# Side-chain swaps in a nanobody against a Fasciclin-1 domain

The nanobody covered a surface of strands, adjoining loops and part of a helix on a FAS1 domain of *Drosophila melanogaster* Fasciclin-1.

Target sequence: YTTVLGKLESDPMMSDTYKMGKFSHFNDQLNNTQRRFTYFVPRDKGWQKTELDYPSAHKKLFMADFSYHSKSILERHLAISDKEYTMKDLVKFSQESGSVILPTFRDSLSIRVEEEAGRYVIIWNYKKINVYRPDVECTNGIIHVIDYPL

Starting nanobody sequence: QVQLVESGGGLVQPGGSLRLSCAASGFPLYNNYITWVRQAPGKGPEWIAVIVGPATVTRTDSTKGRFTISRDNAKNTLYLQMTSLKPEDTALYYCAKIPNLRGGIEYRGPGTQVTVSS

In silico complex, binder last:
């Protein structure tokens, strides 16, 4: 296995997320092996959907002049803690507490995760976001590839 | 009314152990960022660890492996288990409610003194 950063760099499905993090210097933290990351990574098709829905906002995400905005968006996708969390962990915590509160660098991430017909769904701000590829193991964390940005 | 009250401090010899408690009232600990902070004479505050939901975040390397943050949700009480204590761990220890990992302190307790000396 590779680090979270190594996985982002090598997987073409996550190319846009890698690019956003590189331009904004958000990715610099992702090789740290003293932290455990749970990273909800929108696949490129998810970012492409934002281009259709919000073309002006989407264009700004990939411009260097708006790097603080891009970094802020990525920060709410990255939970940082002493452990990483699988989708099963998140379903369990959701069942026990109604929602999962995860620490991020900016604000807490409050989500509910449900399993429906063998698939995982993240509920965030009343939106349902399908998990495309759960539980991608890395040496310093775990990636959950999602269909749409948080 | 929000209240945080620490206990369990005292005088201990080097190599010893203590468990600090922080009883919270007026809000549930689970849904909030809660931290242990220590303040030694002549030094700035040092953030030891944060707990929120199921997650812990260790903030200082000097206590890594020796200090453990935990929470009992039923008692609404935060703990700091300290082992292998050293003279440099001598400080006022307090728990605090904070808004996020970047933020300052919203509420804190009065603290409990830990003194490590032979």
């Amino acid at each position: 296995y590779t680090t979270v950063l190594g996985k982002l760099e090598s997987d073409p499905m996550m190319s846009d997320t890698y690019k956003m993090g590189k331009f904004s210097h958000f990715n610099d933290q992702l090789n740290n092996t003293q932290r455990r990351f749970t990273y909800f990574v929108p696949r490129d098709k998810g970012w492409q959907k934002t281009e259709l829905d919000y073309p002006s906002a989407h264009k700004k995400l990939f411009m260097a002049d708006f790097s603080y905005h891009s970094k802020s968006i990525l920060e709410r996708h990255l939970a940082i803690s002493d452990k990483e969390y699988t989708m099963k962990d998140l379903v369990k915590f959701s069942q026990e507490s109604g929602s999962v509160i995860l620490p991020t660098f900016r604000d807490s991430l409050s989500i509910r995760v449900e399993e429906e017909a063998g698939r995982y769904v993240i509920i965030w701000n009343y939106k349902k976001i399908n998990v495309y590829r759960p539980d991608v193991e890395c040496t310093n964390g775990i990636i959950h590839v999602i269909d749409y940005p948080l | 009314q929000v209240q945080l009250v620490e206990s369990g401090g005292g005088l201990v010899q080097p190599g010893g152990s203590l468990r600090l408690s922080c009883a919270a009232s007026g809000f549930p600990l689970y849904n909030n960022y809660i931290t242990w902070v220590r303040q030694a004479p002549g030094k700035g505050p040092e953030w030891i660890a944060v707990i929120v939901g199921p997650a812990t975040v260790t903030r200082t390397d000097s206590t890594k492996g020796r200090f453990t943050i935990s929470r009992d949700n039923a008692k609404n009480t935060l703990y700091l288990q300290m082992t292998s204590l050293k003279p440099e761990d001598t400080a006022l220890y307090y728990c605090a409610k904070i808004p996020n990992l970047r933020g300052g302190i919203e509420y804190r307790g009065p603290g409990t003194q830990v003194t490590v000396s032979s």

All structures and effects on binding were computed, not measured. Numbering ran sequentially along each chain, without an antibody scheme. Residues belong to the binder unless identified as the target's.

## 1. Y33Q+T56N

Applied to the starting binder, Y33Q+T56N was predicted to be highly detrimental to binding. In CDR1, Y33 had rested against target P103 and S108, while T56 in CDR2 had hydrogen-bonded to target D82. The design could not be placed reliably, so neither swap could be singled out.

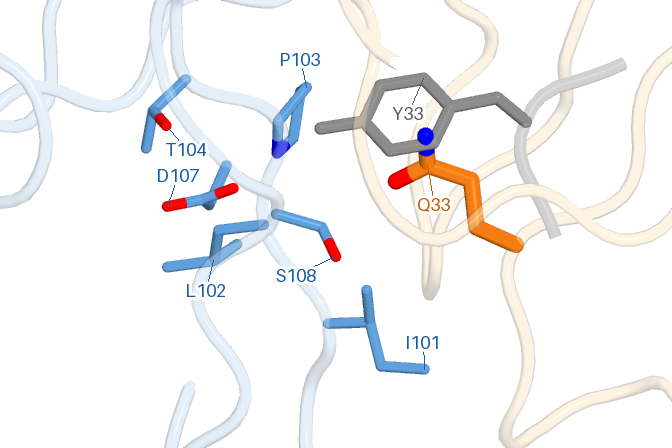
Y33Q near target P103, D107 and S108, with the old side chain gray, the new one orange and target residues blue. Dashes in these pictures mark polar contacts in a single prediction; some don't hold up in repeat predictions, and the text doesn't count them.

## 2. P54H+R102D

P54H+R102D moved predicted binding essentially nowhere, and the starting design was kept. In CDR2, H54 retained contact with target Y85 and F93, trading packing against target V100 for a hydrogen bond to target E96. In CDR3, D102 lost arginine's salt bridge to target E75 and only grazed target F105. Gains and losses may have cancelled.

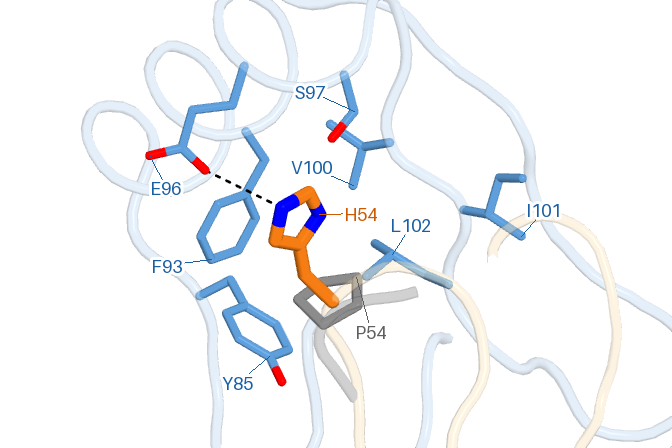
P54H near target Y85, F93, E96 and V100.

## 3. P54S+T56K+R59Y

With P54S+T56K+R59Y, modelled binding deteriorated relative to the best design so far. All three swaps lay in CDR2. S54 no longer reached target V100, K56 kept only the backbone hydrogen bond to target D82, and Y59 brushed target R35. Despite its complementary charge, the lysine formed no salt bridge with that aspartate.

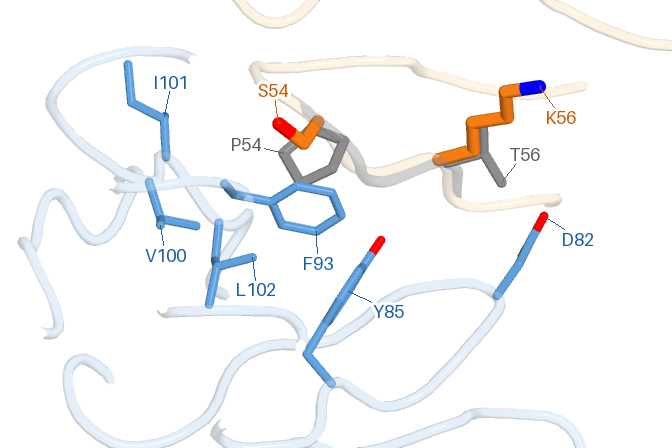
P54S+T56K near target D82, Y85, F93 and V100.

## 4. V52Y+P54Y+R102K

For V52Y+P54Y+R102K, predicted binding went down sharply, and no dependable pose emerged. V52 in CDR2 had lain against target I101 and P103, and P54 against target F93 and V100. Two tyrosines may have crowded this patch, although the effect of K102 was not separated from theirs.

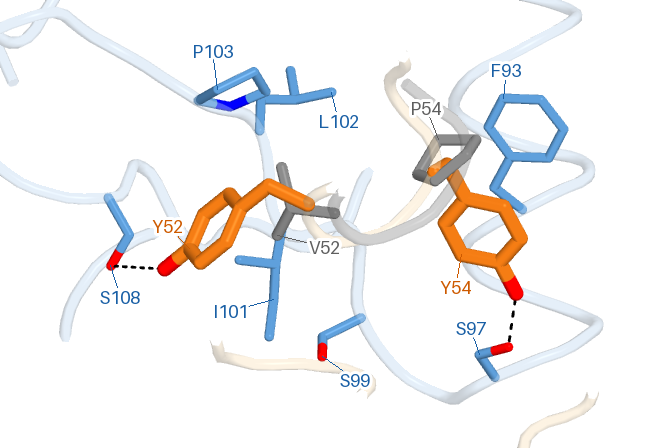
V52Y+P54Y near target F93, I101 and P103.

## 5. P54I+A55M

P54I+A55M left the binder's computed hold much looser, with its placement uncertain. A55 had fitted against target Y85 and P103, where methionine was possibly too long. Replacing proline also removed a backbone constraint from CDR2.

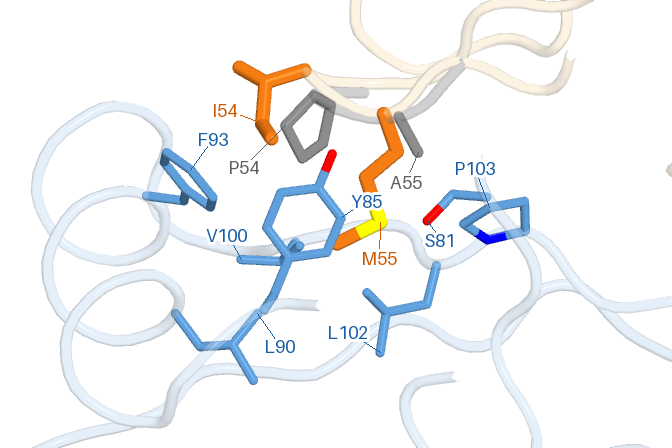
P54I+A55M near target Y85, F93 and P103.

## 6. P54W+T56K+R102V

P54W+T56K+R102V was predicted to be detrimental to binding. W54 lay against target F93 and E96 and hydrogen-bonded to target S97. However, K56 lacked threonine's side-chain bond to target D82, and V102 gave up the salt bridge and most contact with target F105. Any benefit from tryptophan was apparently outweighed.

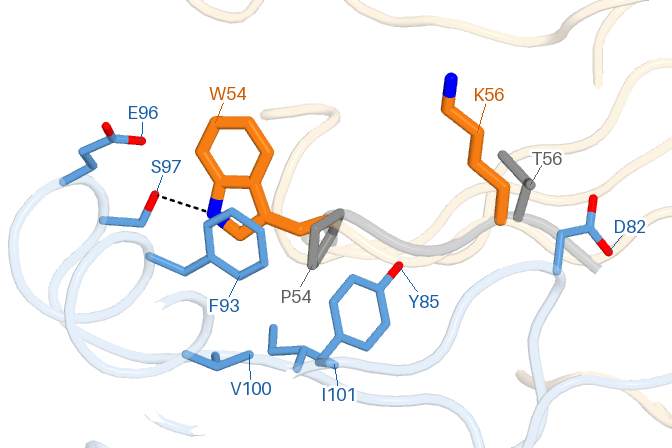
P54W+T56K near target D82, F93, E96 and S97.

## 7. Y33K+T56Y

Y33K+T56Y pushed modelled binding downward. K33 formed a salt bridge with target D107 but abandoned target P103 and S108, while Y56 leaned on target D82. V57 and L101 also withdrew from target P103, and R102 lost its salt bridge. A charge at position 33 seemed a poor substitute for a ring covering proline.

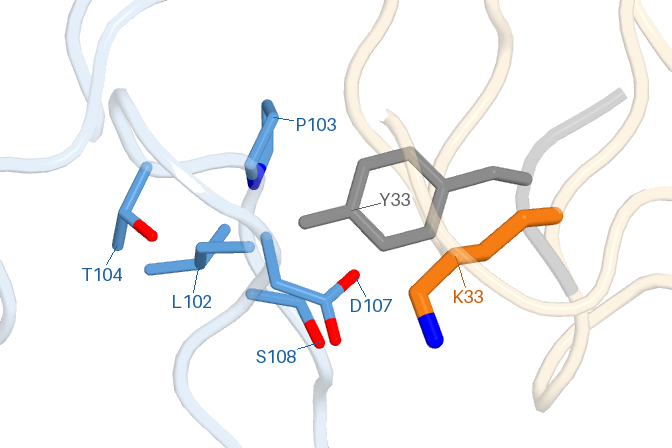
Y33K near target P103, D107 and S108.

## 8. Y30H+T58R+R59L

With Y30H+T58R+R59L, predicted binding deteriorated slightly. H30 in CDR1 lost tyrosine's contact with target S97. R58 made backbone hydrogen bonds to target R35 and D82 but lacked threonine's side-chain bond to the latter, and L59 scarcely reached target R35. Either loss could have explained the small decline.

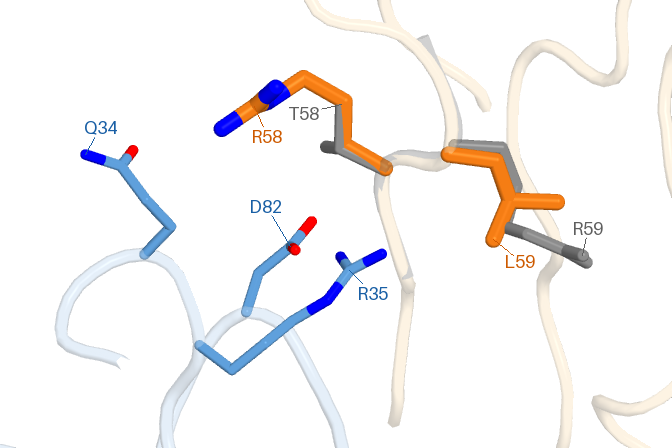
T58R+R59L near target Q34, R35 and D82.

## 9. V52L+R102Y

For V52L+R102Y, computed binding went up greatly, and both swaps were carried forward as the best design so far. L52 kept valine's contacts with target I101 and P103 and added target L102, suggesting that the longer aliphatic chain fitted this hydrophobic strand better. Y102 rested against target F105 without arginine's salt bridge or hydrogen bond, so pairing two aromatic rings may have compensated. Neither swap was tested alone.

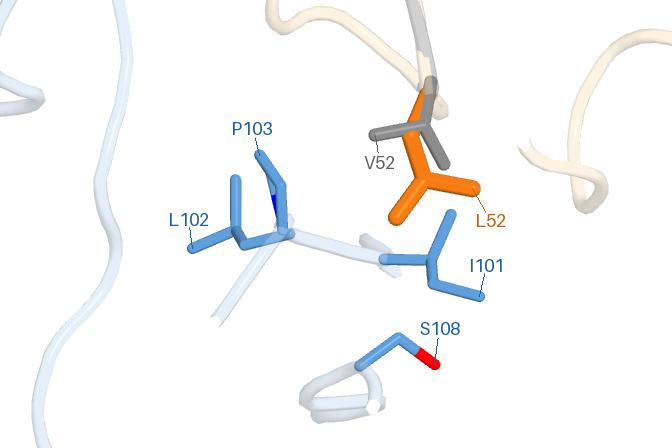
V52L near target I101, L102, P103 and S108.

## 10. N31T+V57I

N31T+V57I probably left the predicted hold looser than in the best design so far. Like their predecessors, T31 in CDR1 touched target I101, and I57 in CDR2 touched target S81 and P103. Nearby, T56 lost its side-chain bond to target D82, and packing against target S108 passed from Y33 to L52. These shifts offered no clear explanation.

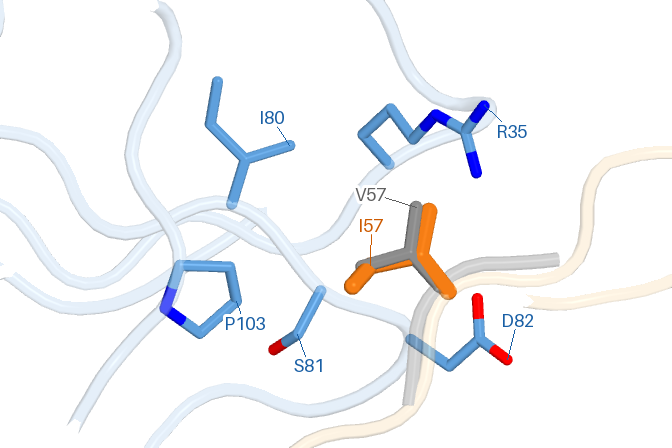
V57I near target S81, D82 and P103.

## 11. Y33F+I34M+P54H

Y33F+I34M+P54H was predicted to be neutral for binding and was not retained. F33 preserved packing against target P103, D107 and S108 while losing tyrosine's hydrogen bonds, which suggested that the ring mattered more than the hydroxyl. H54 exchanged packing against target V100 and L102 for hydrogen bonds to target S97 and I101. M34 made no lasting target contact.

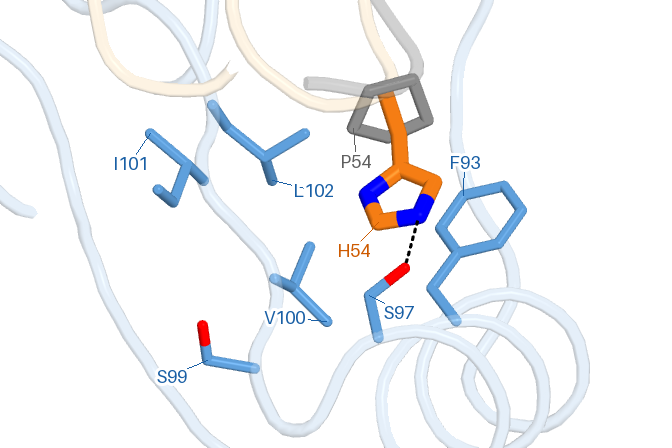
P54H near target F93, S97 and I101.

## 12. N31T+P54H+T56V

N31T+P54H+T56V pushed computed binding in neither direction and was set aside. T31 drifted from target I101, H54 retained only target F93, and V56 kept just the backbone bond to target D82. Y30 gained a hydrogen bond to the backbone of target S99, perhaps offsetting these losses.

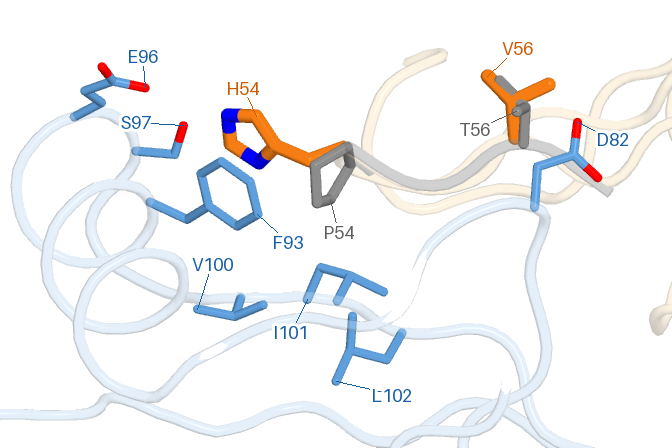
P54H+T56V near target D82, F93 and V100.

## 13. Y33F+P54H+T56V

With Y33F+P54H+T56V, modelled binding improved slightly, and all three swaps joined the best design so far. F33 still covered target P103, D107 and S108, H54 touched only target F93, and V56 maintained backbone pairing with target D82. Y30 again bonded to target S99. Removing two hydroxyls may have made the interface easier to bury, but hydrogen bonds were lost, and the contacts alone did not explain the gain.

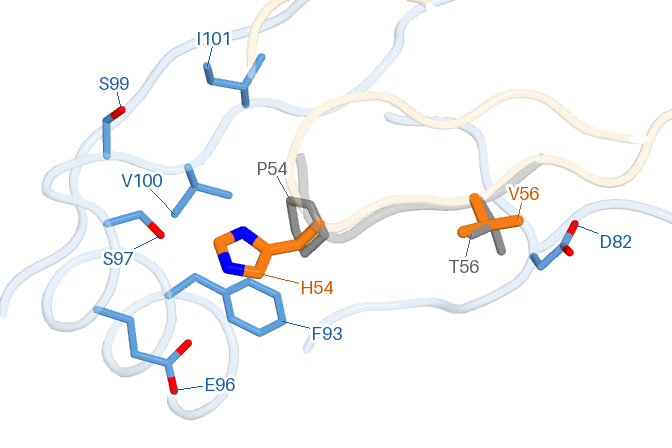
P54H+T56V near target D82, F93 and S99.

## 14. P28T+Y30F+N31T

For P28T+Y30F+N31T, predicted binding went up, and these CDR1 swaps were carried forward. F30 lost the hydrogen bond to target S99 but lay against target S97 as well as I101. T31 settled onto target I101, which asparagine had only skimmed, while T28, like proline, made no stable contact. H54 gained a hydrogen bond to target S97 and packing against target V100. The benefit plausibly came from closer seating of both loops.

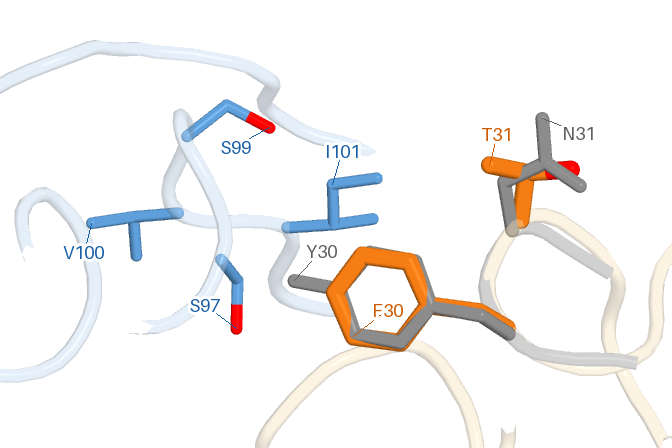
Y30F+N31T near target S97, S99, V100 and I101.

## 15. L52Y+A55Y+T58Y

L52Y+A55Y+T58Y left the modelled hold far looser, with no trustworthy pose. L52 had covered target I101, L102, P103 and S108, A55 had touched target P103, and T58 had hydrogen-bonded to target R35 and D82. Three bulky rings probably overfilled this face of CDR2, consistent with the enlargements in designs 4 and 5.

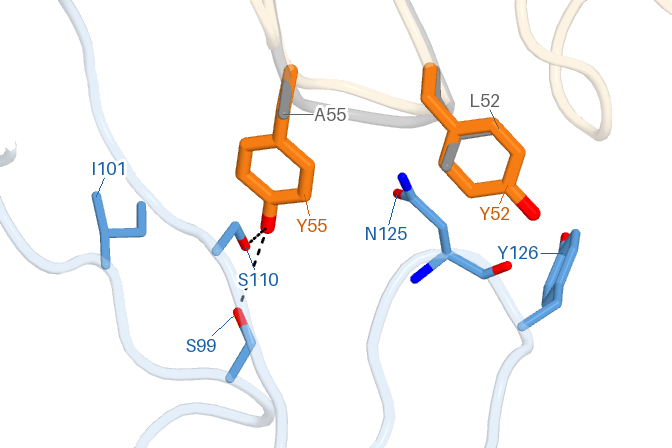
L52Y+A55Y with target I101, S110 and Y126, the old binder overlaid on the new pose.

## 16. V56N+V57S+L101S

V56N+V57S+L101S was predicted to be severely detrimental to binding, and the binder's position became uncertain. V56 had paired with the backbone of target D82, V57 had contacted target S81, and L101 in CDR3 had rested on target I80. Replacing three hydrophobic side chains with polar ones may have removed support along this stretch.

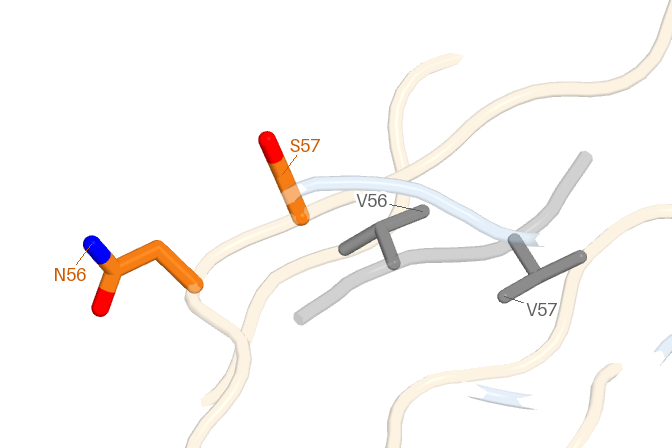
V56N+V57S, the old binder overlaid on the new pose, with no target residue close enough to draw.

## 17. V56Y+Y102F

V56Y+Y102F left predicted binding essentially unmoved and was not adopted. Y56 added packing against target D82 while keeping the backbone bond, and F102 met target F105 as tyrosine had, suggesting that the hydroxyl was dispensable. V57 gained contact with target R35, but T31, F33 and L52 each lost some packing.

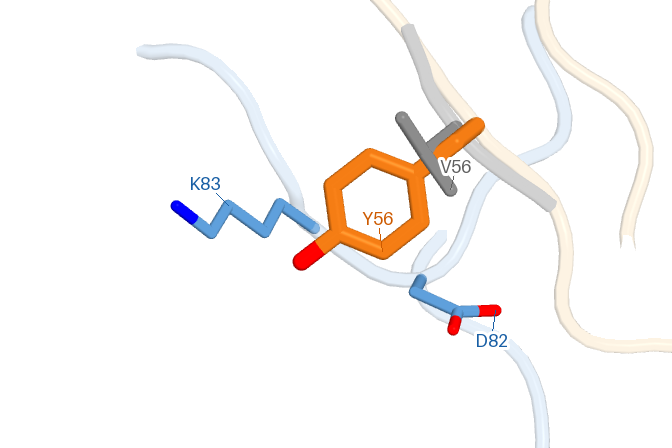
V56Y near target D82 and K83.

## Final design and target preferences

Design 14 was the best overall, with a confidently modelled interface and far better predicted binding than the start. It carried P28T+Y30F+N31T+Y33F+V52L+P54H+T56V+R102Y.

Final sequence: QVQLVESGGGLVQPGGSLRLSCAASGFTLFTNFITWVRQAPGKGPEWIAVILGHAVVTRTDSTKGRFTISRDNAKNTLYLQMTSLKPEDTALYYCAKIPNLYGGIEYRGPGTQVTVSS

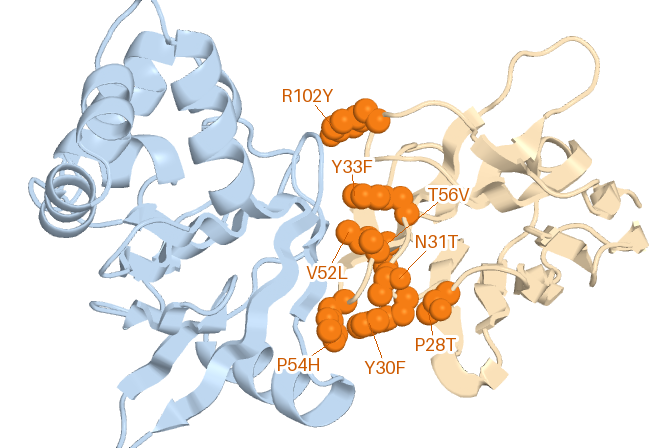
The final complex, with the target pale blue, the binder pale orange and side chains that differ from the start as orange spheres.

The predictions favored largely nonpolar coverage of the target strand from I101 to P103, supplied by leucine at binder position 52, an aromatic ring at 33, alanine at 55, and F30 and T31 alongside. They also favored an aromatic residue at 102 against target F105, and accepted proline or histidine at 54 beside target F93. Target D82 was held by T58 and the backbone of position 56, where threonine, valine and tyrosine were each tolerated in some designs. Hydrophobic V57 and L101 covered target S81 and I80.

Because swaps always came in groups, preferences at single positions remained inferences. Within that limit, the predictions disfavored glutamine or lysine at 33, tyrosine at 52, large side chains at 55, lysine or asparagine at 56, arginine or tyrosine at 58, and serine at 57 and 101.